The target is ribosome-binding factor A from Pseudomonadota.

Target sequence: MSHPRDFKIAKQLKNCISEFFLIHADAPSVVIDEVIMTDRKNAQILYRLSHDMVETESSISDTHHKIEGSLAQARKFIAQELNLKAIPRLNFSILIDNDQ

Starting nanobody, numbered sequentially along the chain: DVQLQESGGGSVQAGGSLTLSCTASGLVSRIQAMGWYRQAPGKERELIATIAIRDRTNYKDSVQGRFIITRDNTGDNTKSTVTLQMNRLKPEDTAVYYCNTELIGEFGSTWGQGTRVTVSS

The two are predicted to dock like this:
């Protein structure tokens, strides 16, 4: 199922994407939980809203638009930081924030 | 395009159970995650349960332990079914329930009509 290379790439992507949203995008509401390689060309990115946000249609929609509007910049940042010729497609899915 | 159809709503006494279904059809092989939302009168639609890849589930605290989301992973490229088993229902669970996908950029315009759940005390 998972190859050691997939785990390494997923960890690198998680760190890189987390840095991007925290520091380089105006999107501190996006908290990366996990990155999972679904195949060689696709990464599933599980994220939460900031702990102080409630997951409503409006807060999810606002965050969705922010992520979508940042994708090109995110891909460029990842390619530069990880020195990759090609990065996988980034597919984002929201999780409900757990208090603990 | 993906089409979503909710079903299974109805009226039940407090303490009862209901099972909701969401059938996704169309290009369903690209769906990696599904979520259940509910909208109580006078409130916004709120995400209450998700099921993601490898059947990872996540619940809002108000339903944790009472609601169970499951997914049919049979590999049929034409349909995918997600269910929400709702147990020990409370009047506070009264709402219209909706399902939707969680894929960014692939959010269809596809809120369905929802399915109404009424819980009587």
């Amino acid at each position: 199922m998972s190859h050691p290379r997939d785990f390494k790439i997923a960890k690198q992507l998680k760190n890189c994407i987390s840095e991007f949203f925290l520091i380089h995008a105006d999107a501190p509401s996006v908290v990366i939980d996990e990155v999972i390689m679904t195949d060689r060309k696709n990464a599933q990115i599980l994220y939460r809203l900031s702990h102080d946000m409630v997951e409503t249609e409006s807060s999810i929609s606002d965050t969705h638009h922010k992520i979508e509007g940042s994708l090109a910049q995110a891909r460029k940042f990842i390619a530069q930081e990880l020195n990759l010729k090609a990065i996988p497609r980034l597919n984002f899915s929201i999780l409900i924030d757990n208090d603990q | 395009d993906v089409q979503l159809q909710e079903s299974g709503g109805g009226s039940v006494q407090a303490g009862g159970s209901l099972t909701l279904s969401c059938t996704a059809s169309g290009l369903v092989s690209r769906i990696q995650a599904m979520g259940w939302y509910r909208q109580a009168p006078g409130k916004e639609r709120e995400l209450i349960a998700t099921i993601a890849i490898r059947d990872r589930t996540n619940y809002k605290d108000s339903v944790q332990g009472r609601f169970i989301i499951t997914r049919d992973n049979t590999g049929d490229n034409t349909k995918s079914t997600v269910t929400l088993q709702m147990n020990r229902l409370k009047p506070e669970d009264t709402a219209v329930y909706y399902c939707n996908t969680e894929l960014i950029g692939e959010f269809g315009s596809t809120w369905g009509q929802g399915t109404r759940v009424t819980v009587s005390s």

All structures and binding outcomes here are computed predictions, and none has been measured.

The first candidate makes two changes in the nanobody's CDR2, Arg56 to Val and Asn58 to Leu, and predicted binding is far weaker. In the parent sequence, Arg56 forms salt bridges with the target's Asp33 and Glu34, while Asn58 lies against target Leu95 and Ile96 and hydrogen-bonds to the Ile96 backbone. Hydrocarbon side chains can make neither kind of polar contact, and the candidate has no reliable docked position. Either change, or both, could be responsible.

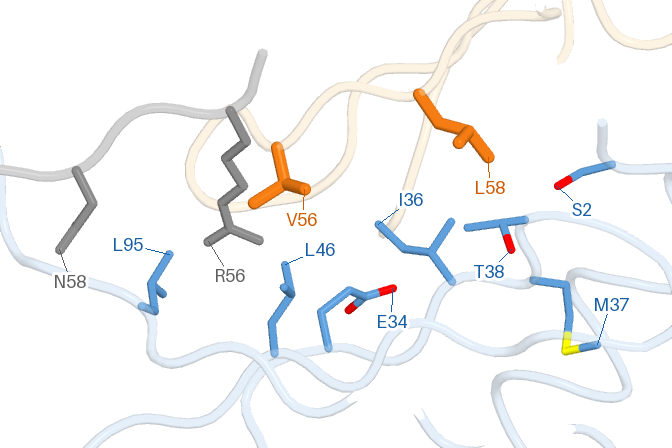
Arg56 to Val and Asn58 to Leu near target Glu34, Leu46 and Leu95, with old side chains gray, new ones orange and target residues blue. In every panel, a dashed line is a polar contact in that particular model; the discussion ignores those that don't recur across predictions.

Changing Glu102 to Ser, in CDR3, is computed to be highly unfavorable. The glutamate rests against Ser93 and Ile94 on a target strand, and with serine the model cannot settle on a complex. Serine may simply be too short to reach that strand.

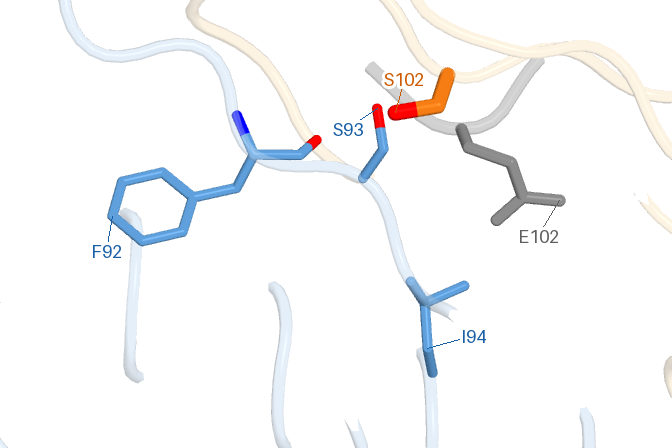
Glu102 to Ser, overlaid on the parent's pose, with target Phe92, Ser93 and Ile94.

With Ile104 to Asn, also in CDR3, predicted binding is much weaker. Ile104 packs against the target's helical residues His64, Ile67 and Glu68 and against Phe92 on the neighboring strand. An amide is probably a poor match for this partly hydrophobic patch, and no dependable pose emerges.

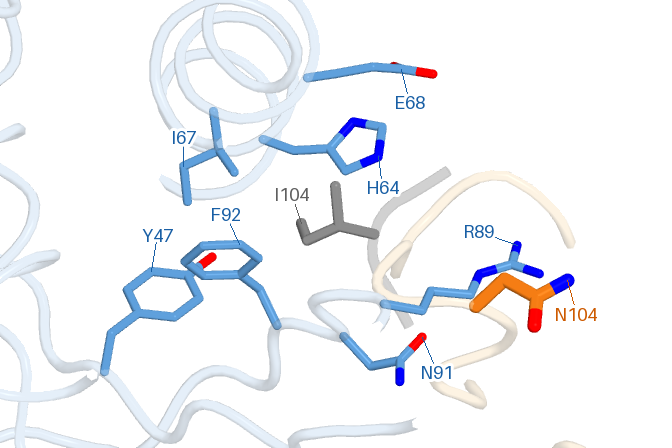
Ile104 to Asn, overlaid on the parent's pose, with target His64, Ile67, Glu68 and Phe92.

The next candidate changes Glu102 to Leu, and predicted binding is again far weaker. Leucine keeps much of the bulk that lay against target Ser93 and Ile94, yet the docking is uncertain. Taken with the serine result, this suggests that the position needs both reach and a polar tip.

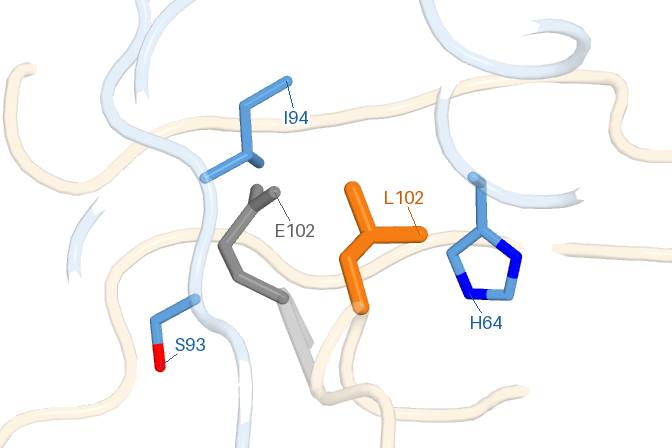
Glu102 to Leu beside target His64, Ser93 and Ile94.

Arg54 to Lys, in CDR2, is computed to be very unfavorable. The arginine only grazes the target's Ser2, Ile36 and Met37, and lysine preserves its charge, but the complex is no longer placed with confidence. Such light contacts do not explain so large an effect.

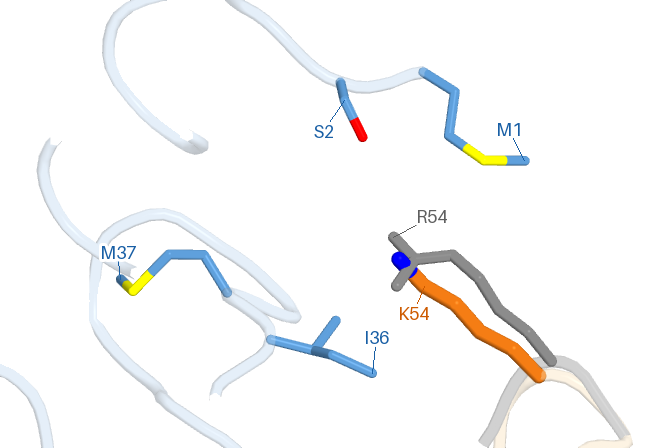
Arg54 to Lys, overlaid on the parent's pose, with target Ser2, Ile36 and Met37.

Predicted binding is also much weaker when CDR3's Leu103 goes to Asn. Leu103 makes only glancing contact with target Phe92, and the candidate yields no convincing pose. The leucine might help shape its own loop, though the contacts offer no evidence for that.

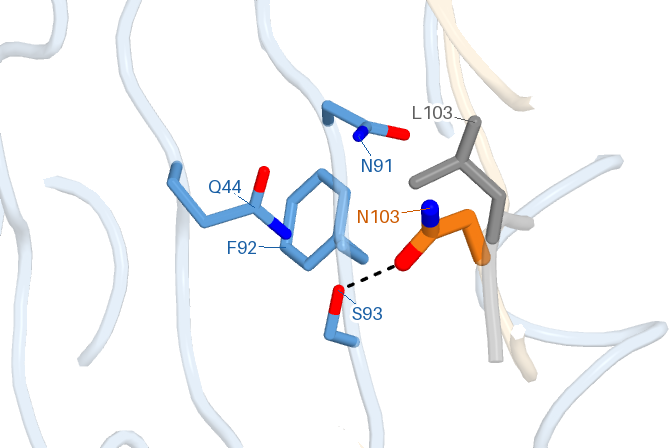
Leu103 to Asn near target Asn91, Phe92 and Ser93.

Replacing Ile53 with Lys, in CDR2, makes predicted binding far weaker. Ile53 sits on the target's Ile36, Thr38 and Gln44, an uncharged stretch of strand surface. Lysine would bring a charge with no partner among those residues, which may be why no clear binding mode is found. The parent sequence is still the starting nanobody.

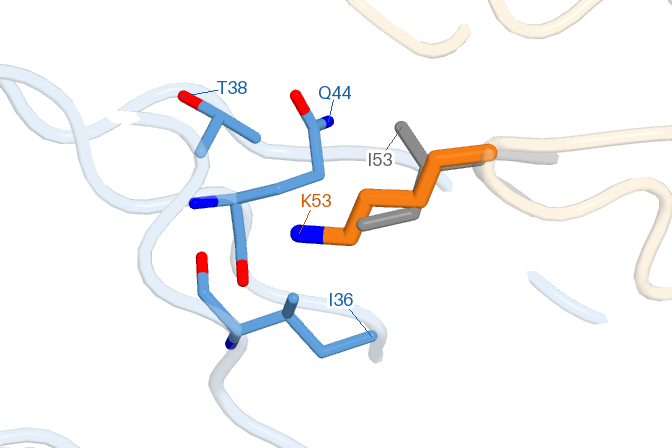
Ile53 to Lys, overlaid on the parent's pose, with target Ile36, Thr38 and Gln44.

The next candidate combines Gln32 to Asn in CDR1 with Ser109 to Phe in CDR3, and predicted binding is stronger. Gln32 merely leaned on target Gln44, whereas the shorter asparagine hydrogen-bonds to both Gln44 and Ser93. Ser109 had no consistent contact, but phenylalanine lays its ring on Ile60 and His64 of the target helix.

The surroundings adjust too. The backbones of nanobody Gly105 and Phe107 gain hydrogen bonds to target Asn91 and His64, respectively, Ile104 leaves His64, and nanobody Arg30 no longer sits close to the like-charged target Arg89. Better polar pairing and added hydrophobic cover are both plausible causes, and their shares cannot be separated. Both changes enter the parent sequence.

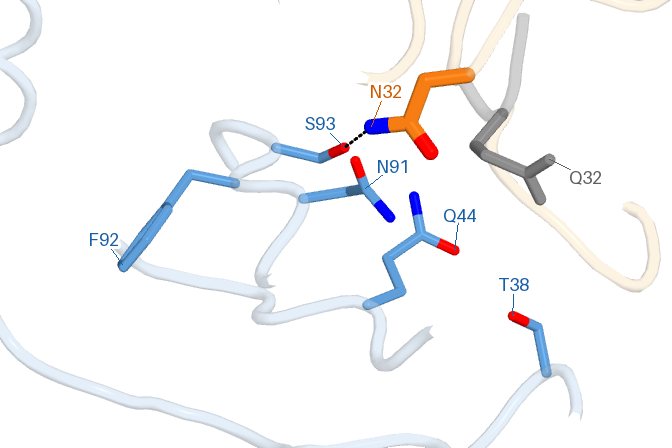
Gln32 to Asn with target Gln44, Asn91, Phe92 and Ser93.

Tyr59 to Asp, in CDR2, leaves predicted binding about the same. Both residues hydrogen-bond to target Asn98 through their own backbone, so the side chain probably matters little. The parent sequence keeps tyrosine.

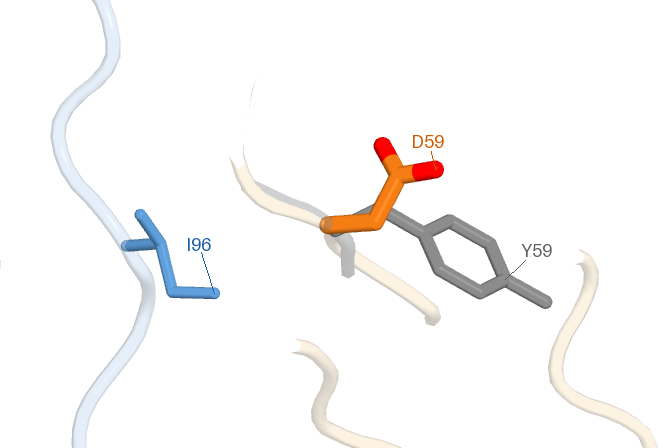
Tyr59 to Asp near target Ile96.

Ile53 to Leu is computed to be roughly neutral. Leucine keeps the packing on target Thr38 and Gln44 but lets go of Ile36, and nanobody Phe107 loses its backbone bond to target His64. The surface seems to accept another uncharged side chain of similar size, and the change is not retained.

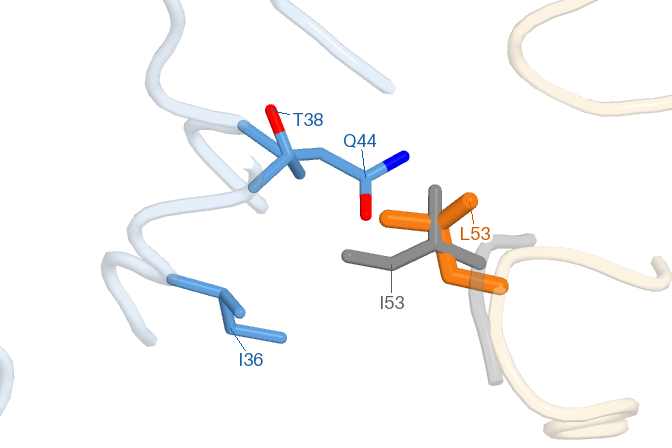
Ile53 to Leu against target Ile36, Thr38 and Gln44.

When Gly105 goes to Arg in CDR3, predicted binding is essentially unchanged. The glycine's backbone bond to target Asn91 disappears, and the arginine ends up near the target's Arg75 and Arg89, where repulsion would be expected. Nanobody Asn32 also loses its bond to target Ser93. Perhaps in compensation, nanobody Ile104 returns to target His64 and Trp111 hydrogen-bonds to target Glu57. Glycine stays.

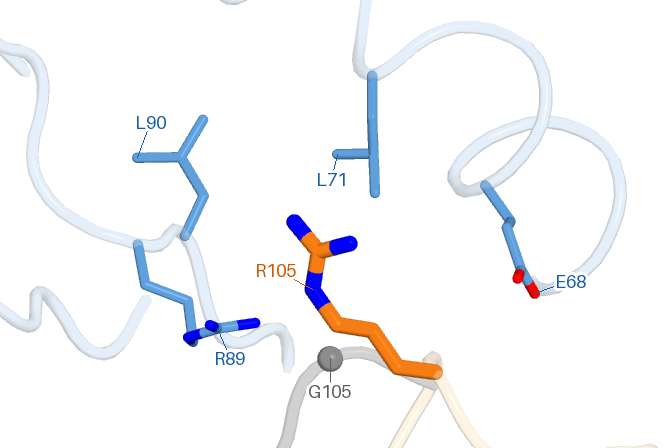
Gly105 to Arg, with the parent overlaid on the new pose, near target Glu68, Leu71 and Arg89.

Ile104 to Leu gives stronger predicted binding. In the current parent sequence, Ile104 has moved away from the helical patch and only brushes the target's Asn42, Arg89 and Asn91. Leucine, which branches one carbon farther from the backbone, packs properly on Asn91. Nanobody Phe109 also extends its contact to target Glu57 and Ser61, although framework residues Leu47 and Lys60 lose packing on target Ile94 and Ile96. A better seating of CDR3 is the likely explanation, and Leu104 is carried forward.

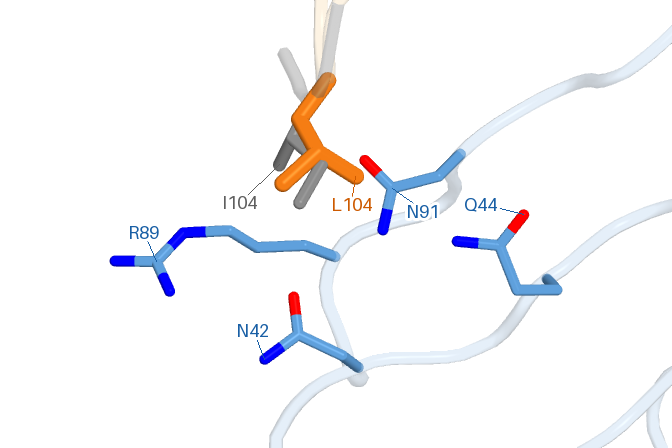
Ile104 to Leu with target Asn42, Gln44, Arg89 and Asn91.

Ala33 to Glu, in CDR1, is computed to be strongly unfavorable. Alanine scarcely reaches target Ser93, and glutamate makes only faint contact with Ser93 and Ile94. Meanwhile nanobody Glu102 loses its hydrogen bond to Ser93, and Phe109 comes away from target Glu57 and Ser61. A second carboxylate near the spot that Glu102 occupies may crowd or repel it, unsettling CDR3.

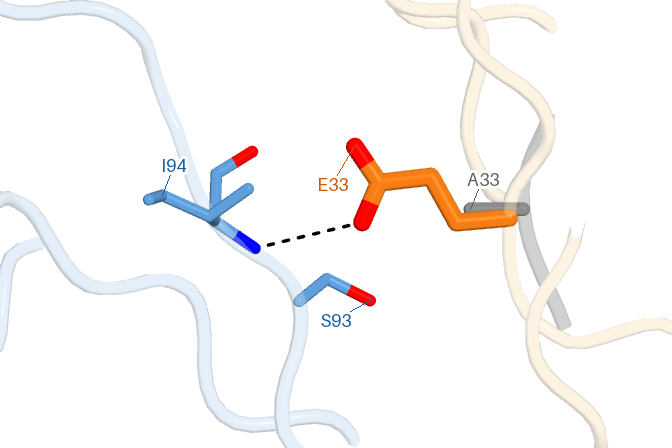
Ala33 to Glu beside target Ser93 and Ile94.

Two CDR3 changes come together next, Phe107 to Met and Gly108 to Leu, and predicted binding is weaker. Phe107 by now fills the patch of target His64, Ile67, Glu68 and Phe92 that Ile104 held at the start. Methionine shifts to Ile60 and His64 and leaves the rest of it. Gly108's backbone bond to His64 is replaced by one from Met107, while Leu108 finds no lasting contact. Nanobody Glu44 also moves up against the like-charged target Glu57. Losing the ring or losing glycine's flexibility could each account for the decline, and neither change is kept.

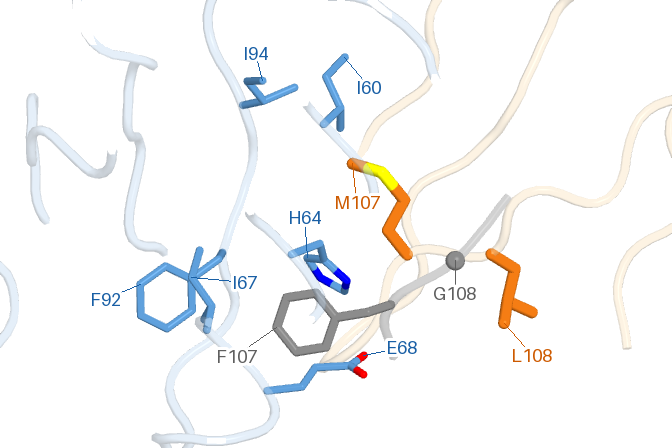
Phe107 to Met and Gly108 to Leu with target Ile60, His64, Ile67, Glu68 and Phe92.

Predicted binding hardly moves with Ile53 to Tyr. Isoleucine here packs on target Ile36, Thr38, Gln44 and Leu46. Tyrosine keeps Ile36 and Thr38, gives up Leu46, and hydrogen-bonds to Gln44 through its backbone. Since leucine and tyrosine are tolerated, lysine's charge looks more troublesome than its size, though lysine was tried in an earlier parent. Ile53 remains.

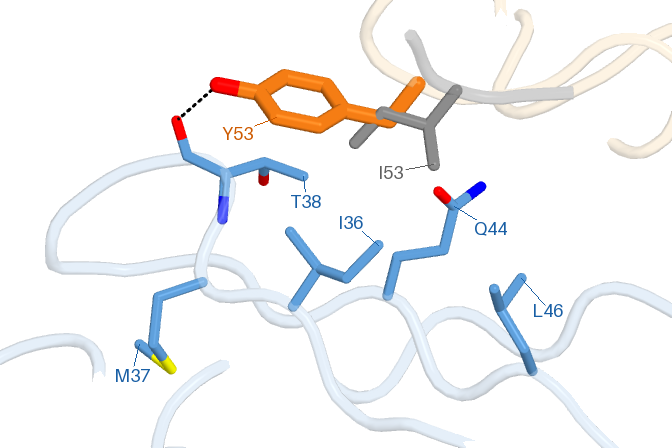
Ile53 to Tyr with target Ile36, Thr38, Gln44 and Leu46.

Glu102 to Gln is computed to make little difference. Glutamate hydrogen-bonds to target Ser93 and the Ile94 backbone, whereas glutamine bonds to the Phe92 backbone. Nanobody Asn32 and Arg54 gain hydrogen bonds to the target, perhaps offsetting Phe109's loss of target Glu57 and Ser61. A long polar side chain thus seems to serve even without a charge, with the caveat that serine and leucine were tried in the starting sequence. The parent sequence keeps glutamate.

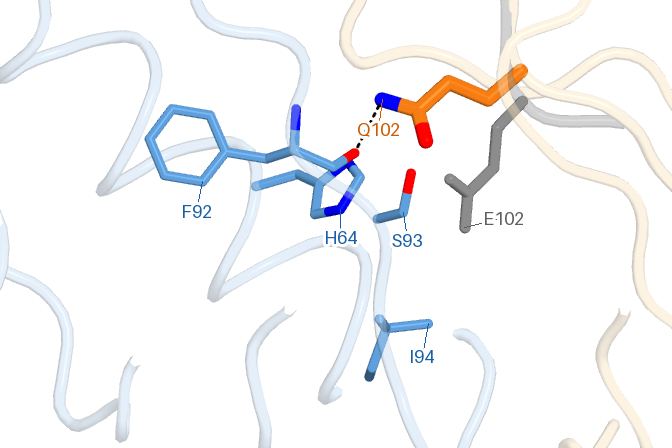
Glu102 to Gln with target Phe92, Ser93 and Ile94.

Asn58 to Ser, in CDR2, is computed to be favorable. Serine preserves the packing on target Leu95 and Ile96 and the hydrogen bond to the Ile96 backbone. The new contact comes from nanobody Arg56, which now packs on Leu95. The smaller side chain may make room for the arginine while still supplying a bond that leucine could not. Ser58 is kept.

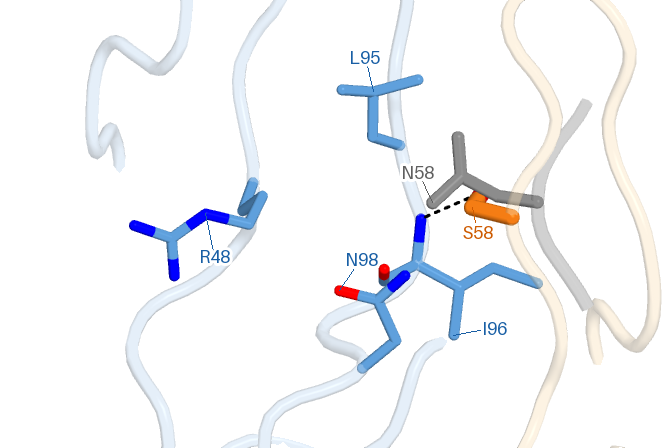
Asn58 to Ser with target Arg48, Leu95, Ile96 and Asn98.

The best design therefore carries Gln32 to Asn, Asn58 to Ser, Ile104 to Leu and Ser109 to Phe. Its predicted binding is far stronger than that of the starting nanobody, and its interface is modelled with confidence.

Final sequence: DVQLQESGGGSVQAGGSLTLSCTASGLVSRINAMGWYRQAPGKERELIATIAIRDRTSYKDSVQGRFIITRDNTGDNTKSTVTLQMNRLKPEDTAVYYCNTELLGEFGFTWGQGTRVTVSS

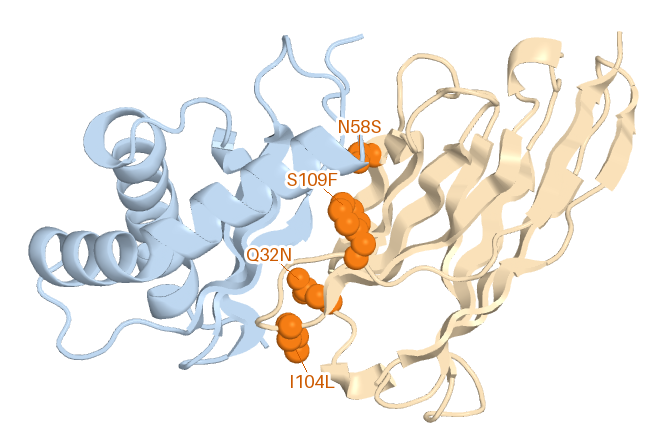
The whole final complex, with the target pale blue, the nanobody pale orange and side chains that differ from the start as orange spheres.

Against this target, the predictions favor hydrophobic cover on the helix and well-placed polar groups along the strands. Nanobody Phe107 fills the patch around target His64, Ile67 and Phe92, with Phe109 on Glu57, Ile60 and Ser61. Leucine suits nanobody position 104, against target Asn91, and the glycines at 105 and 108 contribute backbone bonds. Along the target's Phe92 to Ile96 segment, the favored binder has an asparagine at 32, a long polar residue at 102 and a small hydrogen-bonding one at 58. Its Arg56 pairs with target Asp33 and Glu34, and position 53 takes an uncharged side chain with some bulk. The framework also holds target residues Glu55 to Ile60 through Tyr37, Glu44, Arg45, Leu47 and Trp111, none of which was varied.

The predictions argue against lysine at nanobody position 53, glutamate at 33, a short or purely hydrophobic residue at 102, and asparagine at 103 or 104. They also disfavor making 56 and 58 hydrophobic together, or replacing the Phe107 and Gly108 pair with methionine and leucine. Light contact is no guarantee that a position is free to vary, since changes at Ala33, Arg54 and Leu103 all weaken predicted binding sharply.